Redesigning a nanobody against a bacterial Ada domain protein

The target was a bacterial Ada DNA repair metal-binding domain-containing protein.

Target sequence: MVTTYLLEGPDGRPYRSSAPGVLGGHRRGRIYGRLDCPAALRAIARGGYVRNRVFFADEATAIAAGYRPCGVCLRHEYSAWKER

Starting nanobody, numbered sequentially along its chain: EVQLLESGGGEVQPGGSLRLSCAASGFTVSDNLMSWYRQAPGKQREWVSTIDSSGTIDYAESVKGRFTISRDNAKNTLYLQMSSLRAEDTAVYYCAKLNPRAAGEDLSASGLFYWGQGTLVTVKP

The predicted pose of the binder on its target:
């Protein structure tokens, strides 16, 4: 049996995948970003983000689920999103 | 294989100082977010301090001004310099490396962090 990963789908509901997510998200803030986002990692370390941490297979999934790009680690994407 | 080995714990009088060390192997300390945590008997594991790959440092309010996190890239080692120690600092101290691919398990779950075995710090009454 292969290791499974808990990801968030385009409907905002969890599902199990054989591949890890490539993006992370904050469920309450509806923000997605890089797995290694410095702000996100520091928040995880402090414990304030862990229960709200979700993972996405790709950017299209995060956008479909209603998440917006992180203003820290995805600054160009965030700027474009703001101008819409 | 990721391995973390803490050392430097011991007994100390109130107001004293200790330096904790965490020797790392299987990864580069300076490329990763590294943290210190502590767990007093009967209490939840508590975050103490973090240094990320860019060198940004955070401390828990309870230790600000008394504890200093640092690293030595040549030795691949993380440090926690503790001063002005108090009875409430008595705990097992853990070095931790974050695993960003963890499946959303809680902070204490083994899948989110790689942990050392811990080193005991006892501040005598």
């Amino acid at each position: 049996m292969v290791t499974t990963y808990l990801l968030e789908g385009p409907d905002g509901r969890p599902y199990r995948s054989s591949a890890p997510g490539v993006l992370g998200g904050h469920r309450r803030g509806r923000i997605y970003g890089r797995l290694d986002c410095p702000a996100a990692l520091r928040a995880i370390a402090r414990g304030g983000y862990v229960r709200n941490r979700v993972f996405f297979a790709d950017e299209a999934t995060a956008i479909a689920a209603g998440y917006r790009p992180c203003g820290v680690c995805l600054r160009h994407e965030y700027s474009a999103w703001k101008e819409r | 294989e990721v391995q973390l080995l803490e050392s430097g714990g011991g007994e100390v009088q109130p107001g004293g100082s200790l330096r904790l060390s965490c020797a790392a192997s299987g990864f580069t300390v300076s490329d990763n977010l590294m943290s210190w945590y502590r767990q007093a008997p009967g209490k939840q594991r508590e975050w103490v301090s973090t240094i990320d790959s860019s060198g940004t440092i955070d401390y828990a309010e309870s230790v600000k001004g008394r504890f200093t996190i640092s690293r030595d890239n040549a030795k691949n080692t993380l440090y926690l310099q503790m001063s002005s120690l108090r009875a409430e600092d008595t705990a097992v101290y853990y070095c931790a490396k974050l695993n960003p691919r963890a499946a959303g398990e809680d902070l204490s779950a083994s899948g989110l962090f790689y942990w050392g075995q811990g080193t005991l710090v006892t501040v005598k009454p």

All structures and outcomes were computed predictions, with no confirmation by experiment.

The first candidate placed glutamate at Asp58 in the binder's CDR2 loop, and leucine at both Ala103 and Glu105 in CDR3. It looked like an improvement in predicted binding. Glu58 kept the salt bridges to target Arg42 and Arg46 and added packing against Arg42. Where the old CDR3 residues had made no lasting contact, Leu103 met target Leu35, Asp36 and Leu41, while Leu105 lay against Tyr5 and formed a backbone hydrogen bond with Arg53. The new nonpolar contacts probably helped, although the pose also shifted and no substitution was tested alone. This candidate became the template for further changes.

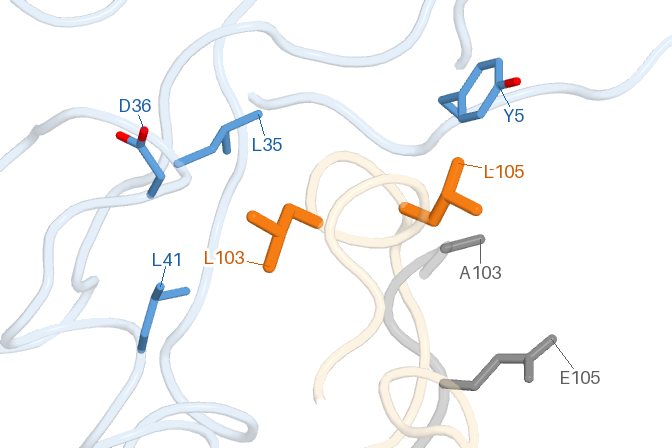
Leucine in place of Ala103 and Glu105 near target Tyr5, Leu35, Asp36 and Leu41, with the old binder overlaid on the new pose (old side chains gray, new orange, target blue). Throughout, dashed lines are the polar contacts of just the one model drawn; the description keeps to bonds found in a majority of the models.

The next candidate had valine in place of Leu33 in CDR1, asparagine in place of Asp52 in CDR2 and arginine in place of Gly104 in CDR3. The predicted change in binding was a large decrease. No reliable complex emerged. Possible causes included losing Asp52's salt bridge to target Arg42 and shortening Leu33, which had rested on target Leu41 and Arg42.

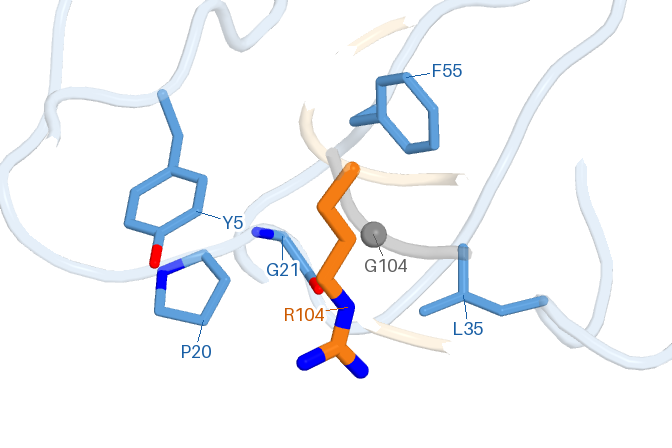
Arginine in place of Gly104, with target Tyr5, Pro20, Gly21, Leu35 and Phe55.

Judged against the template, leucine in place of Ala109 in CDR3 improved predicted binding. Alanine had grazed target Ile44 and Val50, and leucine also brushed Ala45, perhaps covering this nonpolar patch better. Binder Leu112 gained packing against target Val50, and a backbone hydrogen bond to target Arg53 passed from Leu107 to Leu103. The substitution was kept.

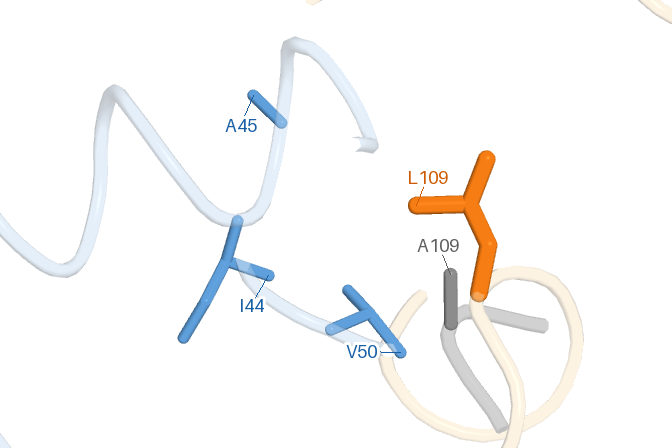
Leucine in place of Ala109, with target Ile44, Ala45 and Val50.

A candidate with valine in place of Ser35 in CDR1, tyrosine in place of Glu58 and tyrosine in place of Leu112 in CDR3 looked like a large step backward in modelled binding. Its position on the target was uncertain. It lacked the charge that had paired with target Arg42 and Arg46, and a ring may have fitted poorly where Leu112 had met target Val50.

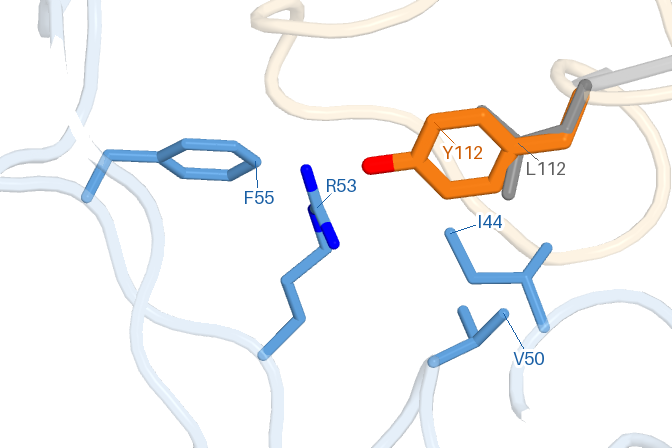
Tyrosine in place of Leu112, with target Ile44, Val50, Arg53 and Phe55.

For methionine in place of Pro100, alanine in place of Gly104 and aspartate in place of Ser108, all in CDR3, the computed change in binding was an increase. Proline had made no stable contact, whereas Met100 reached target Leu41. Ala104 skimmed target Tyr5, Pro20, Gly21, Leu35 and Phe55, and Asp108, like serine, only grazed Val50. Methionine's flexible, nonpolar chain was a plausible contributor, though its effect was not isolated. All three entered the template.

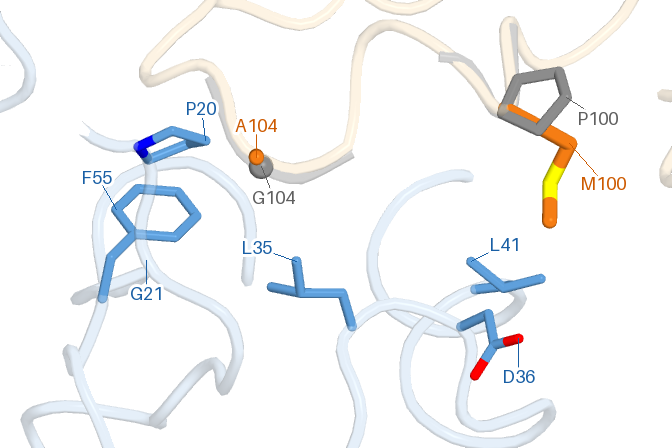
Alanine in place of Gly104 and methionine in place of Pro100, with target Pro20, Gly21, Leu35, Asp36, Leu41 and Phe55.

Compared with this template, phenylalanine in place of Leu107 in CDR3 diminished predicted binding. Leucine had scarcely reached target Val50. Phe107 made a backbone hydrogen bond to target Arg53, which binder Leu112 now also contacted. These gains did not explain the decline, and leucine stayed.

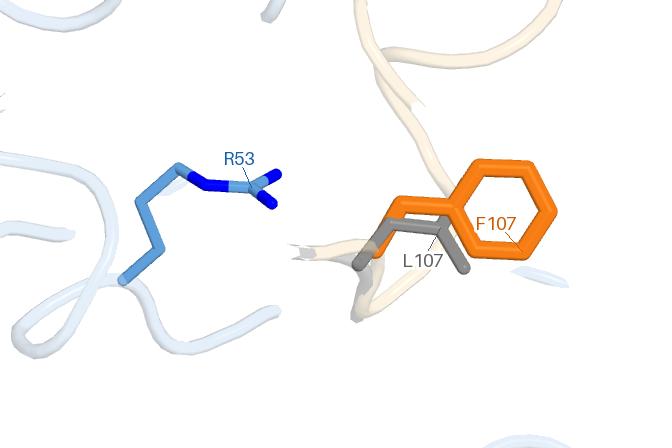
Phenylalanine in place of Leu107, with target Arg53.

Glycine in place of Ala104, glutamate in place of Leu105 and valine in place of Leu107 together looked like a setback for predicted binding. Glu105 and Val107 formed backbone hydrogen bonds with target Arg53, but the packing on target Tyr5 disappeared. A charged side chain probably suited that aromatic surface less well than leucine. The template was retained.

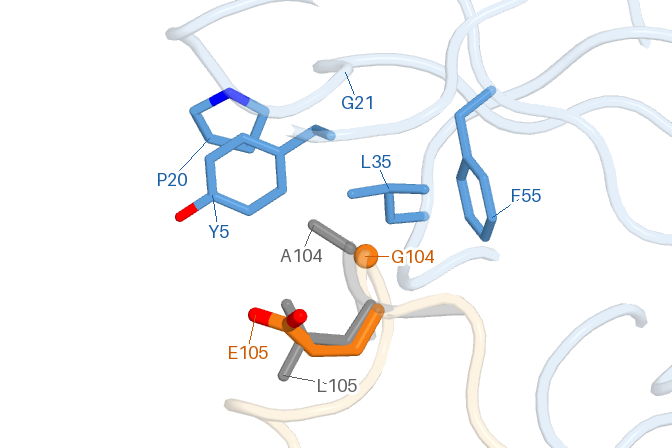
Glycine in place of Ala104 and glutamate in place of Leu105, with target Tyr5, Pro20, Gly21, Leu35 and Phe55.

With glycine in place of Leu103, phenylalanine in place of Ala104 and threonine in place of Asp106, expected binding fell sharply. Phe104 pressed against the surface alanine had skimmed. However, glycine gave up leucine's contacts with target Leu35, Asp36 and Leu41, and threonine lost aspartate's packing on target Phe55. The added ring apparently could not compensate.

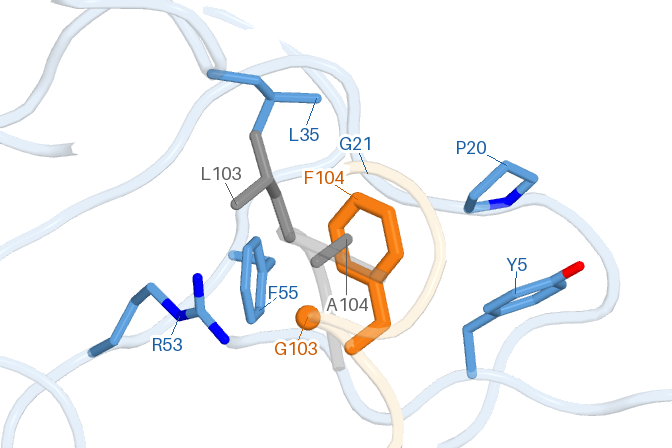
Phenylalanine in place of Ala104 and glycine in place of Leu103 near target Tyr5, Leu35, Arg53 and Phe55, with the old binder overlaid on the new pose.

Relative to the template, valine in place of Leu103 weakened modelled binding. The backbone hydrogen bond to target Arg53 survived, but this position no longer packed against target Leu35, Asp36 or Leu41, although binder Met100 picked up Asp36. Valine, while also hydrophobic, seemed too short.

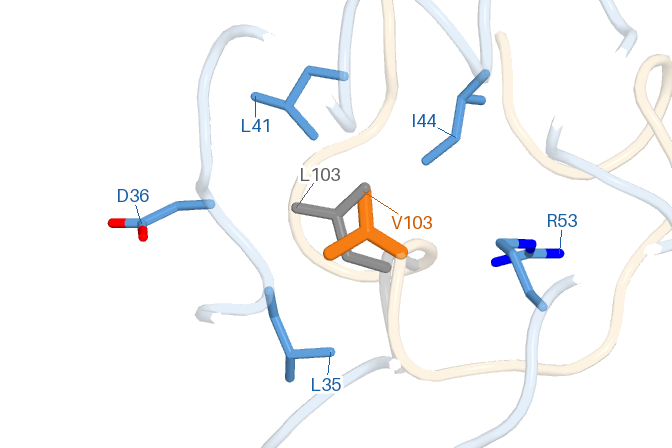
Valine in place of Leu103, with target Leu35, Asp36, Leu41, Ile44 and Arg53.

Isoleucine in place of Leu109 looked like an even trade in predicted binding. It sat snugly against target Ile44, Gly47 and Val50, whereas leucine's contacts had been light. The patch appeared to accept either isomer, and the template kept leucine.

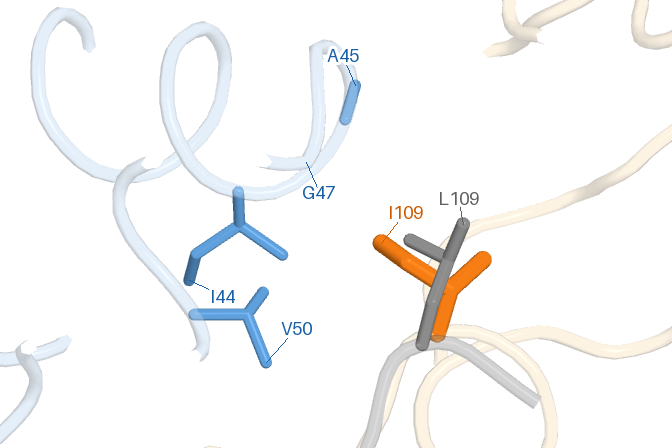
Isoleucine in place of Leu109, with target Ile44, Ala45, Gly47 and Val50.

For lysine in place of Leu109, the computed result was a steep drop in binding. Lysine found no steady partner, and binder Leu103 left target Leu35, Asp36 and Leu41 for Ile44. A charge is costly to bury against nonpolar residues, and avoiding that cost may have displaced the loop.

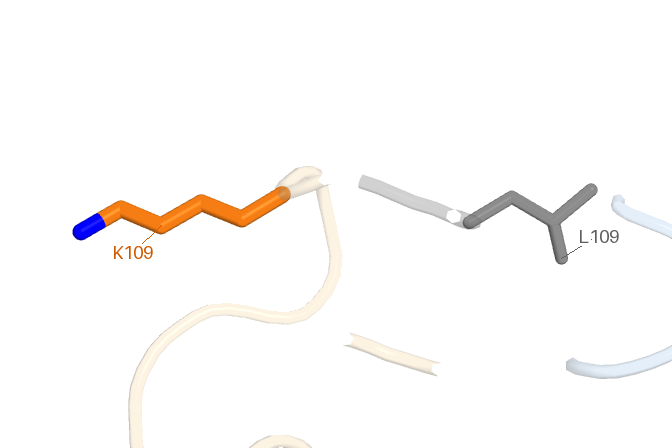
Lysine in place of Leu109, with the old binder overlaid on the new pose.

Another candidate carried leucine in place of Asp52, tyrosine in place of Leu105 and histidine in place of Leu107. Against the unchanged template, its predicted binding was greatly diminished. Tyr105 still met target Tyr5, and His107 reached target Phe55. However, target Arg42 lost its salt bridge to position 52 and its packing with binder Leu33 and Thr56, while Met100 parted from target Leu41. Removing the acid was a likely, though unproven, cause.

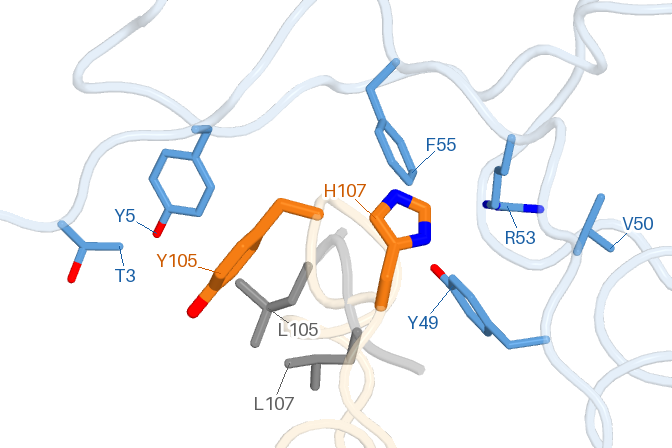
Tyrosine in place of Leu105 and histidine in place of Leu107, with target Tyr5, Val50, Arg53 and Phe55.

Aspartate in place of Leu103, tyrosine in place of Ala104 and phenylalanine in place of Leu109 looked like a major step backward in computed binding. Neither Asp103 nor Tyr104 held a consistent contact, and Phe109 merely brushed the patch around target Ile44. Aspartate was probably a poor partner for target Leu35 and Leu41, though either ring could also have contributed.

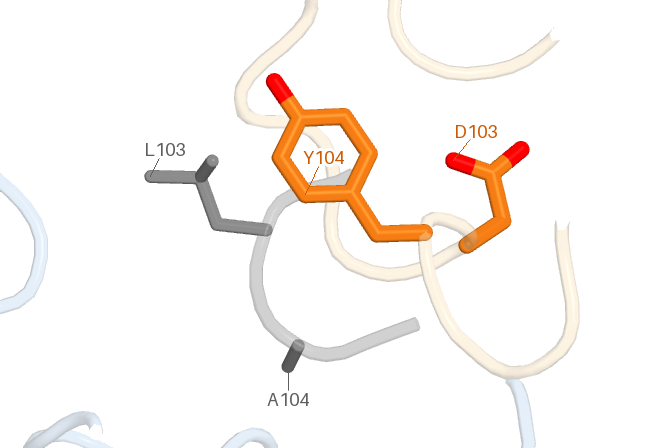
Aspartate in place of Leu103 and tyrosine in place of Ala104, with the old binder overlaid on the new pose.

With methionine in place of the binder's Thr50 in CDR2, glutamate in place of Asp52 and phenylalanine in place of Leu112, the predicted change in binding was a large decrease. The original residues had lain by target Ala45, Arg42 and Val50, respectively. Each replacement was bigger, suggesting crowding, but there was no dependable pose to confirm it.

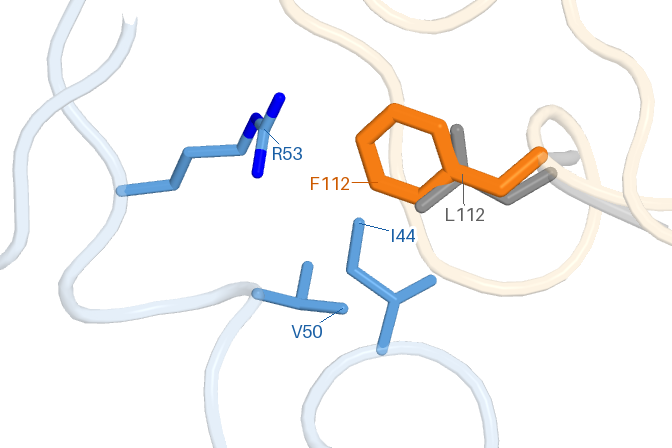
Phenylalanine in place of Leu112, with target Ile44, Val50 and Arg53.

Judged against the same template, glycine in place of Leu98, tryptophan in place of Leu105 and methionine in place of Leu107, all in CDR3, greatly reduced expected binding. The binder could not be placed with confidence. Glycine removed a side chain that had rested on target Leu41, and tryptophan may have been awkward beside target Tyr5.

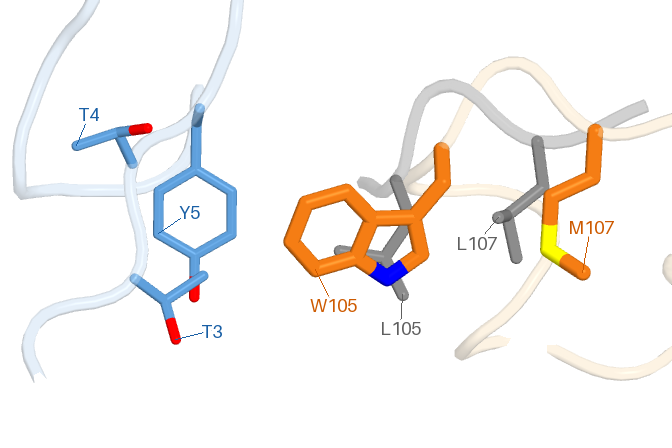
Tryptophan in place of Leu105 and methionine in place of Leu107, with target Thr3, Thr4 and Tyr5.

Tyrosine in place of Leu103 looked like a severe setback for predicted binding. It kept the contacts with target Leu35 and Leu41 and the backbone hydrogen bond to Arg53, lost Asp36, and added packing on Ile44 and Arg53. The contacts alone did not explain so large a loss, though the rigid ring and polar hydroxyl may have fitted poorly.

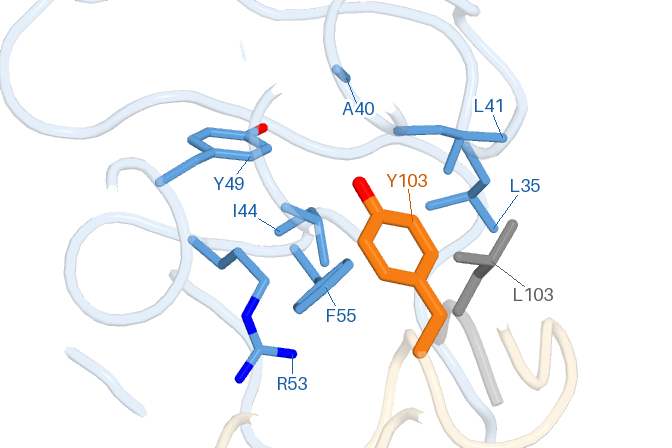
Tyrosine in place of Leu103, with target Leu35, Leu41, Ile44 and Arg53.

The best design was therefore the fifth candidate, which had accumulated Glu58, Met100, Leu103, Ala104, Leu105, Asp108 and Leu109. Its interface was confidently modelled, and its predicted binding was far better than that of the starting nanobody.

Final sequence: EVQLLESGGGEVQPGGSLRLSCAASGFTVSDNLMSWYRQAPGKQREWVSTIDSSGTIEYAESVKGRFTISRDNAKNTLYLQMSSLRAEDTAVYYCAKLNMRALALDLDLSGLFYWGQGTLVTVKP

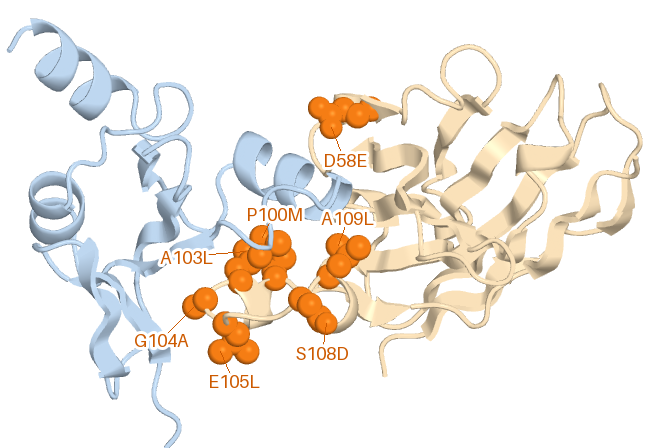
The final complex, with the target pale blue, the binder pale orange and side chains that differ from the start as orange spheres.

Overall, the predictions favored acids facing the target's helical arginines and aliphatic side chains on the surrounding nonpolar surface. Binder Asp52 paired with target Arg42, and Glu58 with Arg42 and Arg46, supported by packing from binder Leu33, Trp47 and Thr56. Binder Tyr37 hydrogen-bonded to the backbone of target Ala45, on which Phe113 also rested. In CDR3, Leu98 and Met100 covered target Leu41, while Leu105, Asp106 and Leu112 met target Tyr5, Phe55 and Val50, respectively.

Single substitutions gave the clearest predicted preferences: leucine over valine or tyrosine at binder position 103, leucine over phenylalanine at 107, and leucine or isoleucine over alanine and especially lysine at 109. Less certainly, the combined substitutions argued against removing the CDR2 acids, stripping the side chain from Leu98, or putting a charge at 103 or 105 or an aromatic ring at 112.